Side-chain swaps in a minibinder for a DUF1659 protein

The target is a DUF1659 domain-containing protein from Desulfitobacteriaceae: MAVTEITLDSILSTKYQTGTTPAGGPVTRKRSLNYVKPTATSQDIYDVAAALSSLSQYPLLNVLLSKNWELIDE

The starting binder has 77 residues: MKKKIEELSEEQKKAFYEFFEKVKDIKKGSKIEEKFVNLFYLFGSIFVKEENEEEALKNILELLIEFYEEFIKKLLN

Backbone model:
Amino acid sequence: MAVTEITLDSILSTKYQTGTTPAGGPVTRKRSLNYVKPTATSQDIYDVAAALSSLSQYPLLNVLLSKNWELIDE
Amino acid sequence: MKKKIEELSEEQKKAFYEFFEKVKDIKKGSKIEEKFVNLFYLFGSIFVKEENEEEALKNILELLIEFYEEFIKKLLN
């Protein structure tokens, strides 16, 4: 076995509409949280994102989950 | 589901009280305080590893302070 994967912590990002451009498109703001454990379910992650966004005056556009792996040659 | 401060871990309580010490505008017993307690609890469900807990809670604290100042404080004022 030459190459293996090491699962790393995930990143949760939430994206909000904070305004509108002169052309009519959204102005957005993204907030990212590191150290999401890789075993966390999508439901738990979304529940956190929803709880956070419920405090915001701005509408939530997207919830993004980034999964990460380190590849090593052994 | 509604969570009380007593149900938080000791590390979650530490971060919670540090947050409220910095954002003194939040009325004790308010619905906003309740939302933050629940949020600190839910963060624990997806972030807590023994090796990462202190660093993860610092990251959460910094995010919540910035989020409060940018998105929430305007609603309270």
């Amino acid at each position: 076995m030459a190459v293996t994967e090491i699962t790393l912590d995930s990143i949760l990002s939430t994206k909000y509409q904070t305004g509108t451009t002169p052309a009519g498109g959204p102005v957005t703001r993204k907030r990212s949280l590191n150290y999401v454990k890789p075993t966390a379910t999508s439901q738990d992650i979304y529940d956190v994102a929803a709880a956070l966004s419920s405090l915001s005056q701005y509408p939530l556009l997207n919830v993004l989950l980034s999964k990460n792996w380190e590849l090593i040659d052994e | 589901m509604k969570k009380k401060i007593e149900e938080l871990s000791e590390e979650q309580k530490k971060a919670f009280y540090e947050f409220f010490e910095k954002v003194k505008d939040i009325k004790k017993g308010s619905k906003i305080e309740e939302k933050f307690v629940n949020l600190f609890y839910l963060f624990g469900s997806i972030f807590v590893k023994e090796e990462n807990e202190e660093e993860a809670l610092k990251n959460i604290l910094e995010l919540l302070i910035e989020f409060y100042e940018e998105f929430i404080k305007k609603l309270l004022n």

The binder's third and fourth helices cover a hydrophobic patch formed by target Leu33, Val48, Ala51, Leu52 and Leu55. Bordering it are target Arg29 and Arg31, and a target loop carrying Tyr35 and Lys37. All structures and binding outcomes here are computed, not measured. Each trial makes swaps in the reference, the best binder so far.

Could arginine in place of Lys49 and valine in place of Leu75 weaken the interaction? Unlikely; predicted binding stays similar, and neither is kept. Arg49 forms a salt bridge with target Asp9, while Val75 touches target Gln57 as leucine does. The extra ion pair brings no evident net gain.

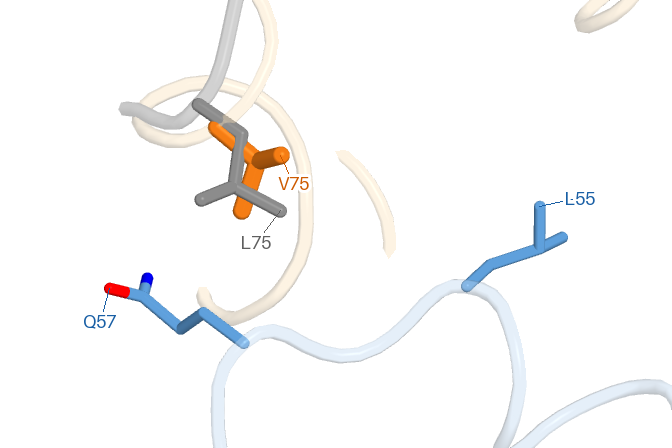
Valine in place of Leu75 beside target Leu55 and Gln57, with the old side chain gray, the new one orange and target residues blue. These views use one predicted model apiece and draw its polar contacts as dashes; the text counts only contacts that most of the models share.

Is the variant with valine in place of Leu39 worse at binding than the reference? No, the predictions are comparable, so the reference stands. The shorter side chain keeps target Ala51 but loses target Leu52, suggesting some latitude in size here.

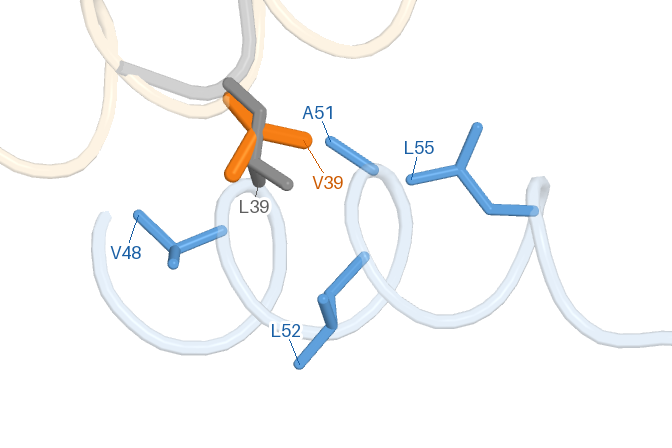
Valine in place of Leu39, with target Val48, Ala51, Leu52 and Leu55.

Will glutamate in place of Phe47 and valine in place of Ile72 let the binder engage more strongly? Yes, more strongly in the model, and both enter the reference. Phe47 lies against target Leu33, Tyr35 and Val36, whereas glutamate only grazes the target loop. Val72 stays on target Leu55. Elsewhere, binder Phe43 reaches target Leu52 and binder Asn59 hydrogen-bonds to the backbone of target Asn34. The pair may improve the overall seating, but neither swap can be credited alone.

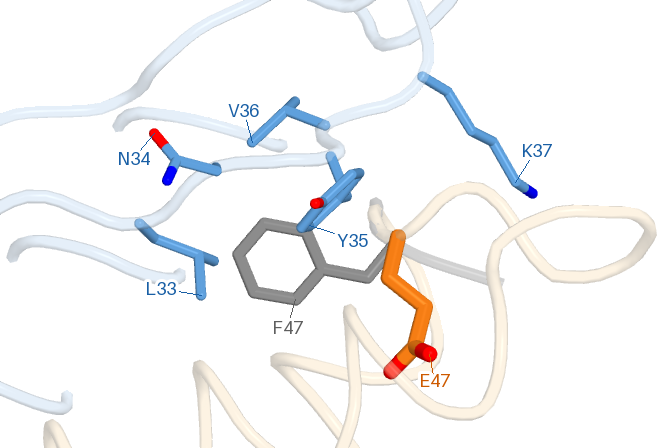
Glutamate in place of Phe47, alongside target residues Leu33 through Lys37.

Could valine in place of Leu39 and histidine in place of Phe43 weaken the interaction? Yes, weaker binding is predicted, and the pair is dropped. The variant cannot be placed reliably, so its contacts are unknown. In the reference, Phe43 sits among target Leu33, Val48 and Leu52. Since Val39 alone is tolerated on the starting binder, polar histidine in that greasy setting is the likelier cause.

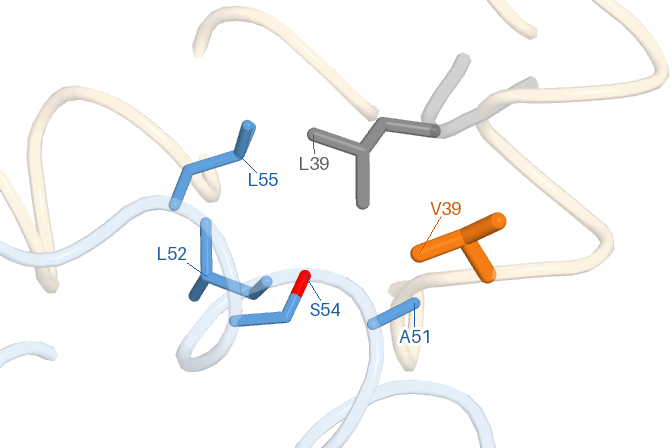
Valine in place of Leu39, overlaid on the reference pose near target Ala51, Leu52 and Leu55.

Is the variant with arginine in place of Ile46 and lysine in place of Glu66 a worse binder? Yes, it is predicted to be far worse, and is set aside without a dependable structure. In the reference, Ile46 nestles against target Val36, Ala40 and Val48, and Glu66 pairs with target Arg31. One swap brings charge into largely nonpolar surroundings, and the other puts like charges together. Either could be responsible.

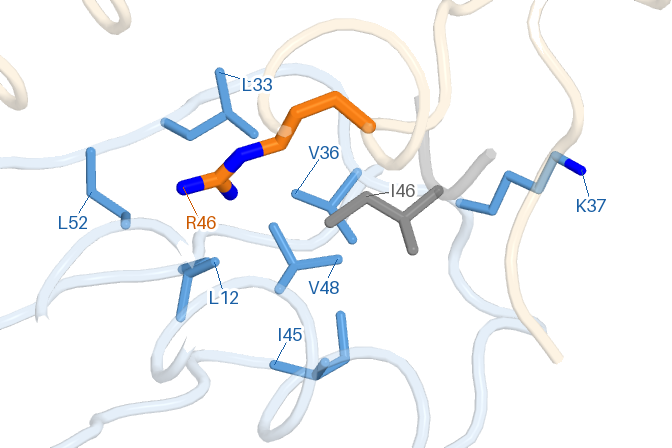
Arginine in place of Ile46, overlaid on the reference pose near target Val36, Ile45 and Val48.

Will methionine in place of Ile46 and isoleucine in place of Phe67 strengthen engagement? No, modelled binding is far weaker, and neither stays. Ile46 has the same neighbours as before, while Phe67 spans target Tyr16, Leu52, Leu55 and Ser56. No trustworthy pose shows the new contacts, but both replacements are hydrophobic, so shape probably matters in at least one of these spots.

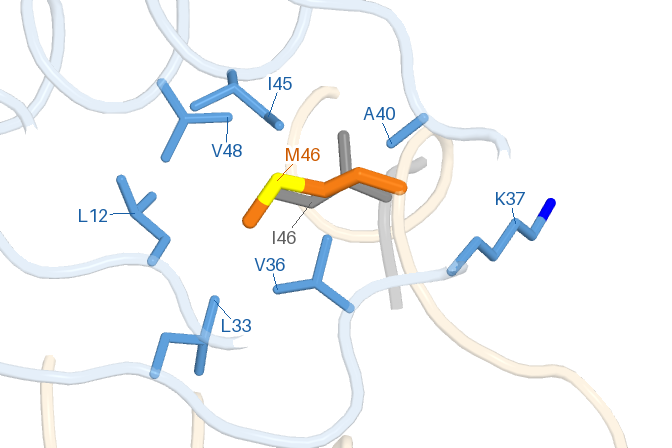
Methionine in place of Ile46, with target Val36, Ala40, Ile45 and Val48.

Could lysine in place of Ser45 weaken the interaction? Unlikely; it is expected to strengthen it, and Lys45 joins the reference. Both residues hydrogen-bond through their backbone to target Lys37. Elsewhere, binder Leu42 gains contact with target Asp47, while contacts with target Tyr35 are lost. A longer side chain near acidic target Asp44 may help, though no direct contact establishes that.

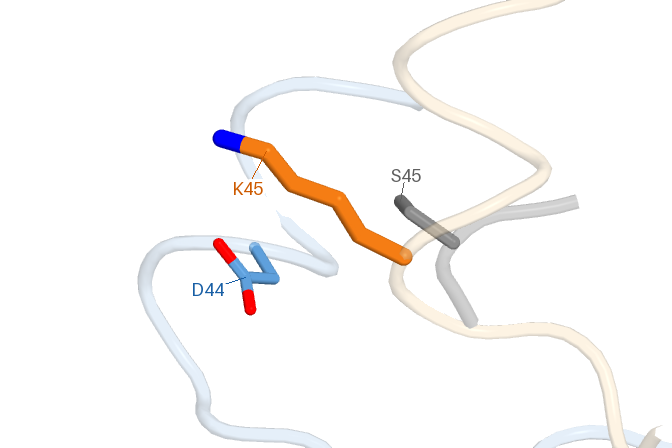
Lysine in place of Ser45, near target Asp44.

Is the variant with histidine in place of Lys45 worse than the reference? No, their computed binding is comparable, and lysine stays. The backbone bond to target Lys37 persists. Histidine is mostly neutral, which suggests that a full positive charge is not essential here.

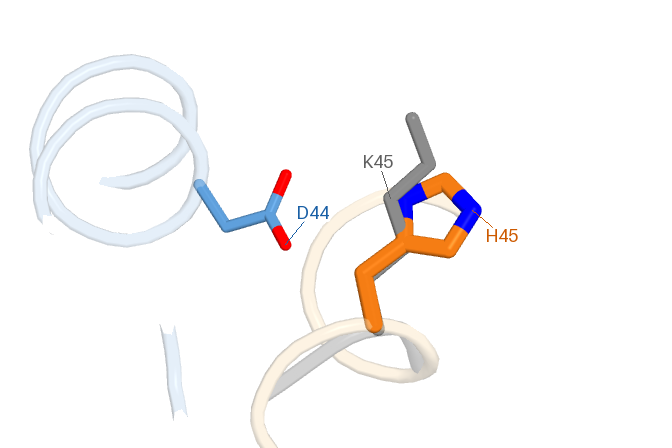
Histidine in place of Lys45, near target Asp44.

Will aspartate in place of Phe71 let the binder engage more strongly? Yes, according to the prediction, and it is carried forward. The ring touches target Tyr16, Arg29, Arg31, Ser56 and Tyr58. Aspartate gives up the first two but forms a salt bridge with target Arg31. At this positive edge, complementary charge seems worth more than aromatic bulk.

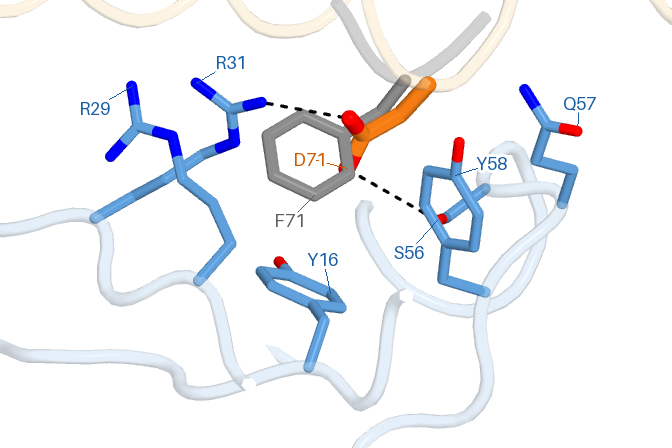
Aspartate in place of Phe71, with target Tyr16, Arg29, Arg31 and Ser56 through Tyr58.

Could isoleucine in place of Lys35 and aspartate in place of the binder's Val48 weaken the interaction? Yes, predicted binding falls sharply, and both are discarded. The valine rests against target Tyr35 and Lys37 and shares a backbone hydrogen bond with that tyrosine; aspartate holds no lasting contact. Ile35 extends beyond target Leu55 to target Ala51 and Leu52, and the whole binder shifts. A lost loop anchor, new hydrophobic packing or both could drive that shift.

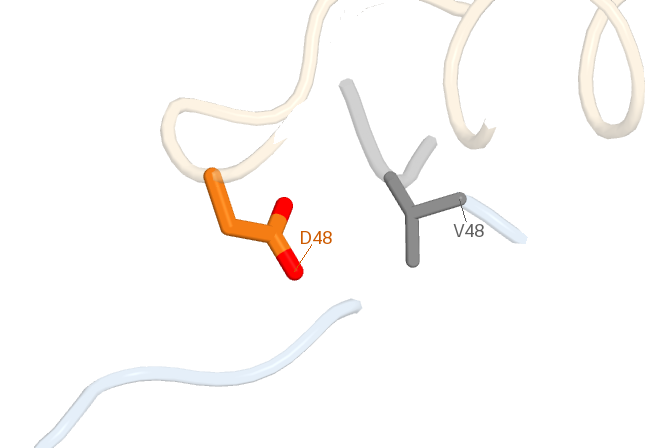
Aspartate in place of binder Val48, with the old binder overlaid on the new pose and no target residue close enough to draw.

Is the variant with valine in place of Leu39 and leucine in place of Ile60 worse at binding? No, it is predicted to be better, and becomes the reference. Val39 keeps target Ala51 and Leu52 but lets go of target Leu55. Leu60, like isoleucine, touches target Leu33, and nearby binder Leu63 gains target Leu52. Val39's earlier neutral result hints at Leu60 or the combination, although the surrounding binder has since changed.

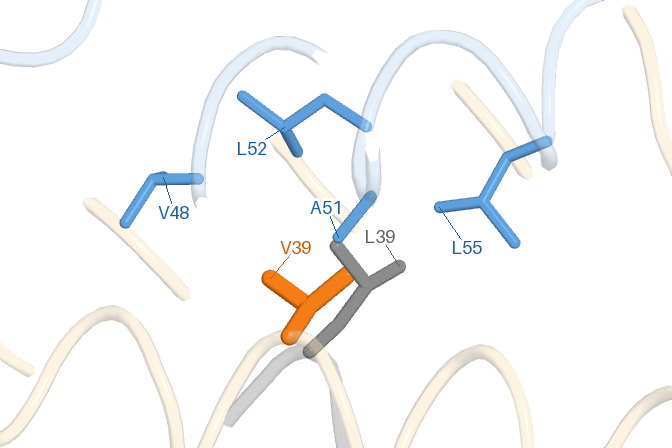
Valine in place of Leu39, facing target Val48, Ala51, Leu52 and Leu55.

Will tyrosine in place of Asn59 and leucine in place of Asp71 strengthen engagement? No, it is weaker in the model, so the reference holds. Tyr59 trades a hydrogen bond to the backbone of target Asn34 for one to that of target Ser32. Leu71 touches target Leu55 but forfeits aspartate's hydrogen bonds and its salt bridge to target Arg31. That loss is a plausible cause, though the trial does not isolate it.

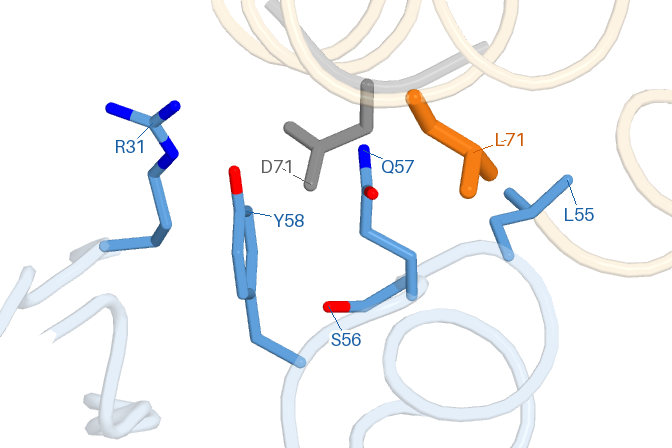
Leucine in place of Asp71, with target Arg31 and Leu55 through Tyr58.

Could lysine in place of Asn38 and glycine in place of Glu47 weaken the interaction? Unlikely; stronger binding is predicted, and both are kept. Lys38 leans on target Ala51, which asparagine only brushes. Position 47 makes little contact either way, but binder Lys49 now pairs with target Asp9 and bonds to the backbone of target Thr7, while binder Ile46 loses some contacts. Glycine's flexibility may let the loop resettle, though its share cannot be separated from that of Lys38.

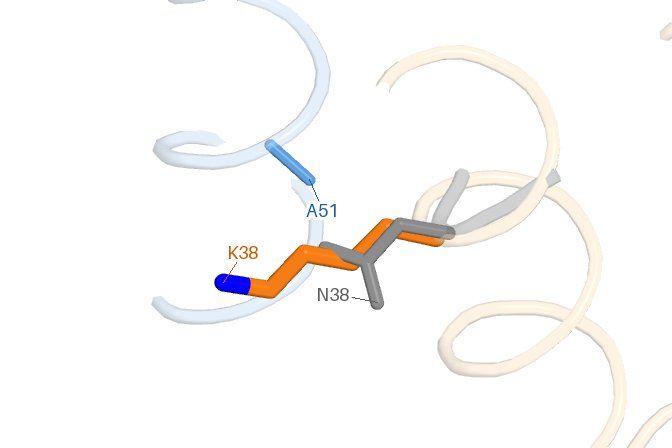
Lysine in place of Asn38, beside target Ala51.

Is the variant with aspartate in place of Phe36 and threonine in place of Lys49 a worse binder? Yes, far worse by prediction, and it is dropped. Asp36 all but loses the ring's contact with target Leu55, and short, neutral Thr49 lacks lysine's bonds to target Thr7 and Asp9. Both losses may contribute.

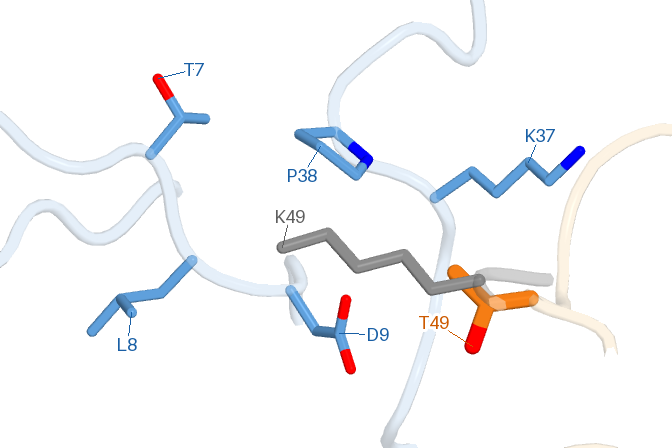
Threonine in place of Lys49, with target Thr7, Asp9, Lys37 and Pro38.

Will glutamate in place of Lys49 let the binder engage more strongly? No, less strongly in the model, so lysine remains. Glutamate touches target Lys37 but loses the bonds to target Thr7 and Asp9. An acid is probably a poor neighbour for that aspartate.

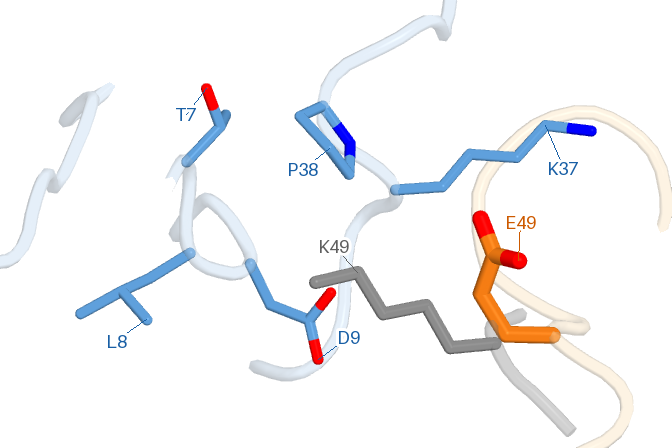
Glutamate in place of Lys49, with target Thr7, Asp9, Lys37 and Pro38.

Could tryptophan in place of Phe36 and isoleucine in place of Ala56 weaken the interaction? Yes, a large loss is predicted, and neither is kept. Trp36 still meets target Leu55, but Ile56 hardly reaches target Tyr35, where alanine sits closely. Binder Lys49 also loses its bond to target Thr7. Extra bulk at either position may disturb the fit.

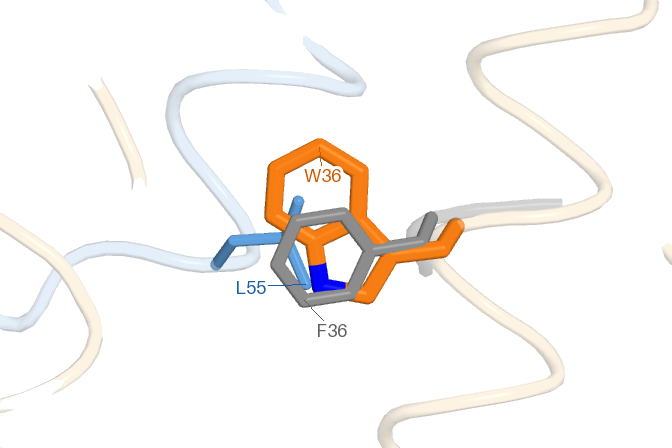
Tryptophan in place of Phe36, beside target Leu55.

The best design overall carries Lys38, Val39, Lys45, Gly47, Leu60, Asp71 and Val72, and is predicted to bind far better than the start, with a confidently modelled interface.

Its sequence is: MKKKIEELSEEQKKAFYEFFEKVKDIKKGSKIEEKFVKVFYLFGKIGVKEENEEEALKNLLELLIEFYEEDVKKLLN

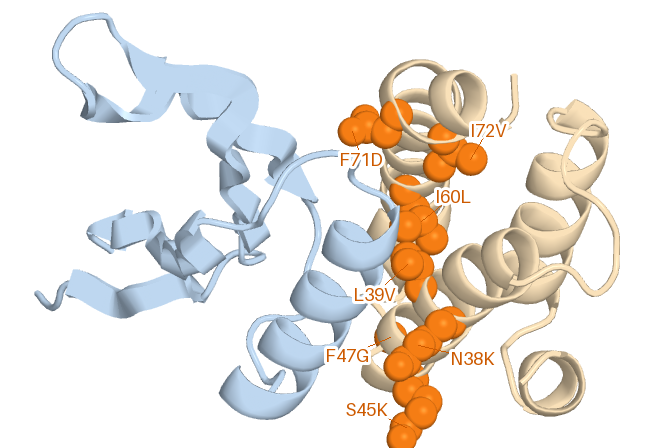
The final complex, with the target pale blue, the binder pale orange and side chains that differ from the start as orange spheres.

For this target, the predictions favor a well-fitted hydrophobic core: binder Phe36, Val39, Phe43, Leu60, Leu63 and Phe67 over target Leu33, Ala51, Leu52 and Leu55, with binder Ile46 against target Ala40 and Ile45. Around it they favor matching charges, with binder Glu66, Glu70 and Asp71 facing target Arg29 and Arg31, and binder Lys49 facing target Asp9. Binder Asn59 supplies a hydrogen bond to the target backbone, while binder position 47 needs no large side chain.

They disfavor an acid at binder position 49. Paired swaps, where blame is less certain, also argue against polar or reshaped side chains at binder positions 36, 43, 46 and 67, losing the acids at 66 or 71, adding bulk at 56, and combining a hydrophobic residue at 35 with an acid at 48.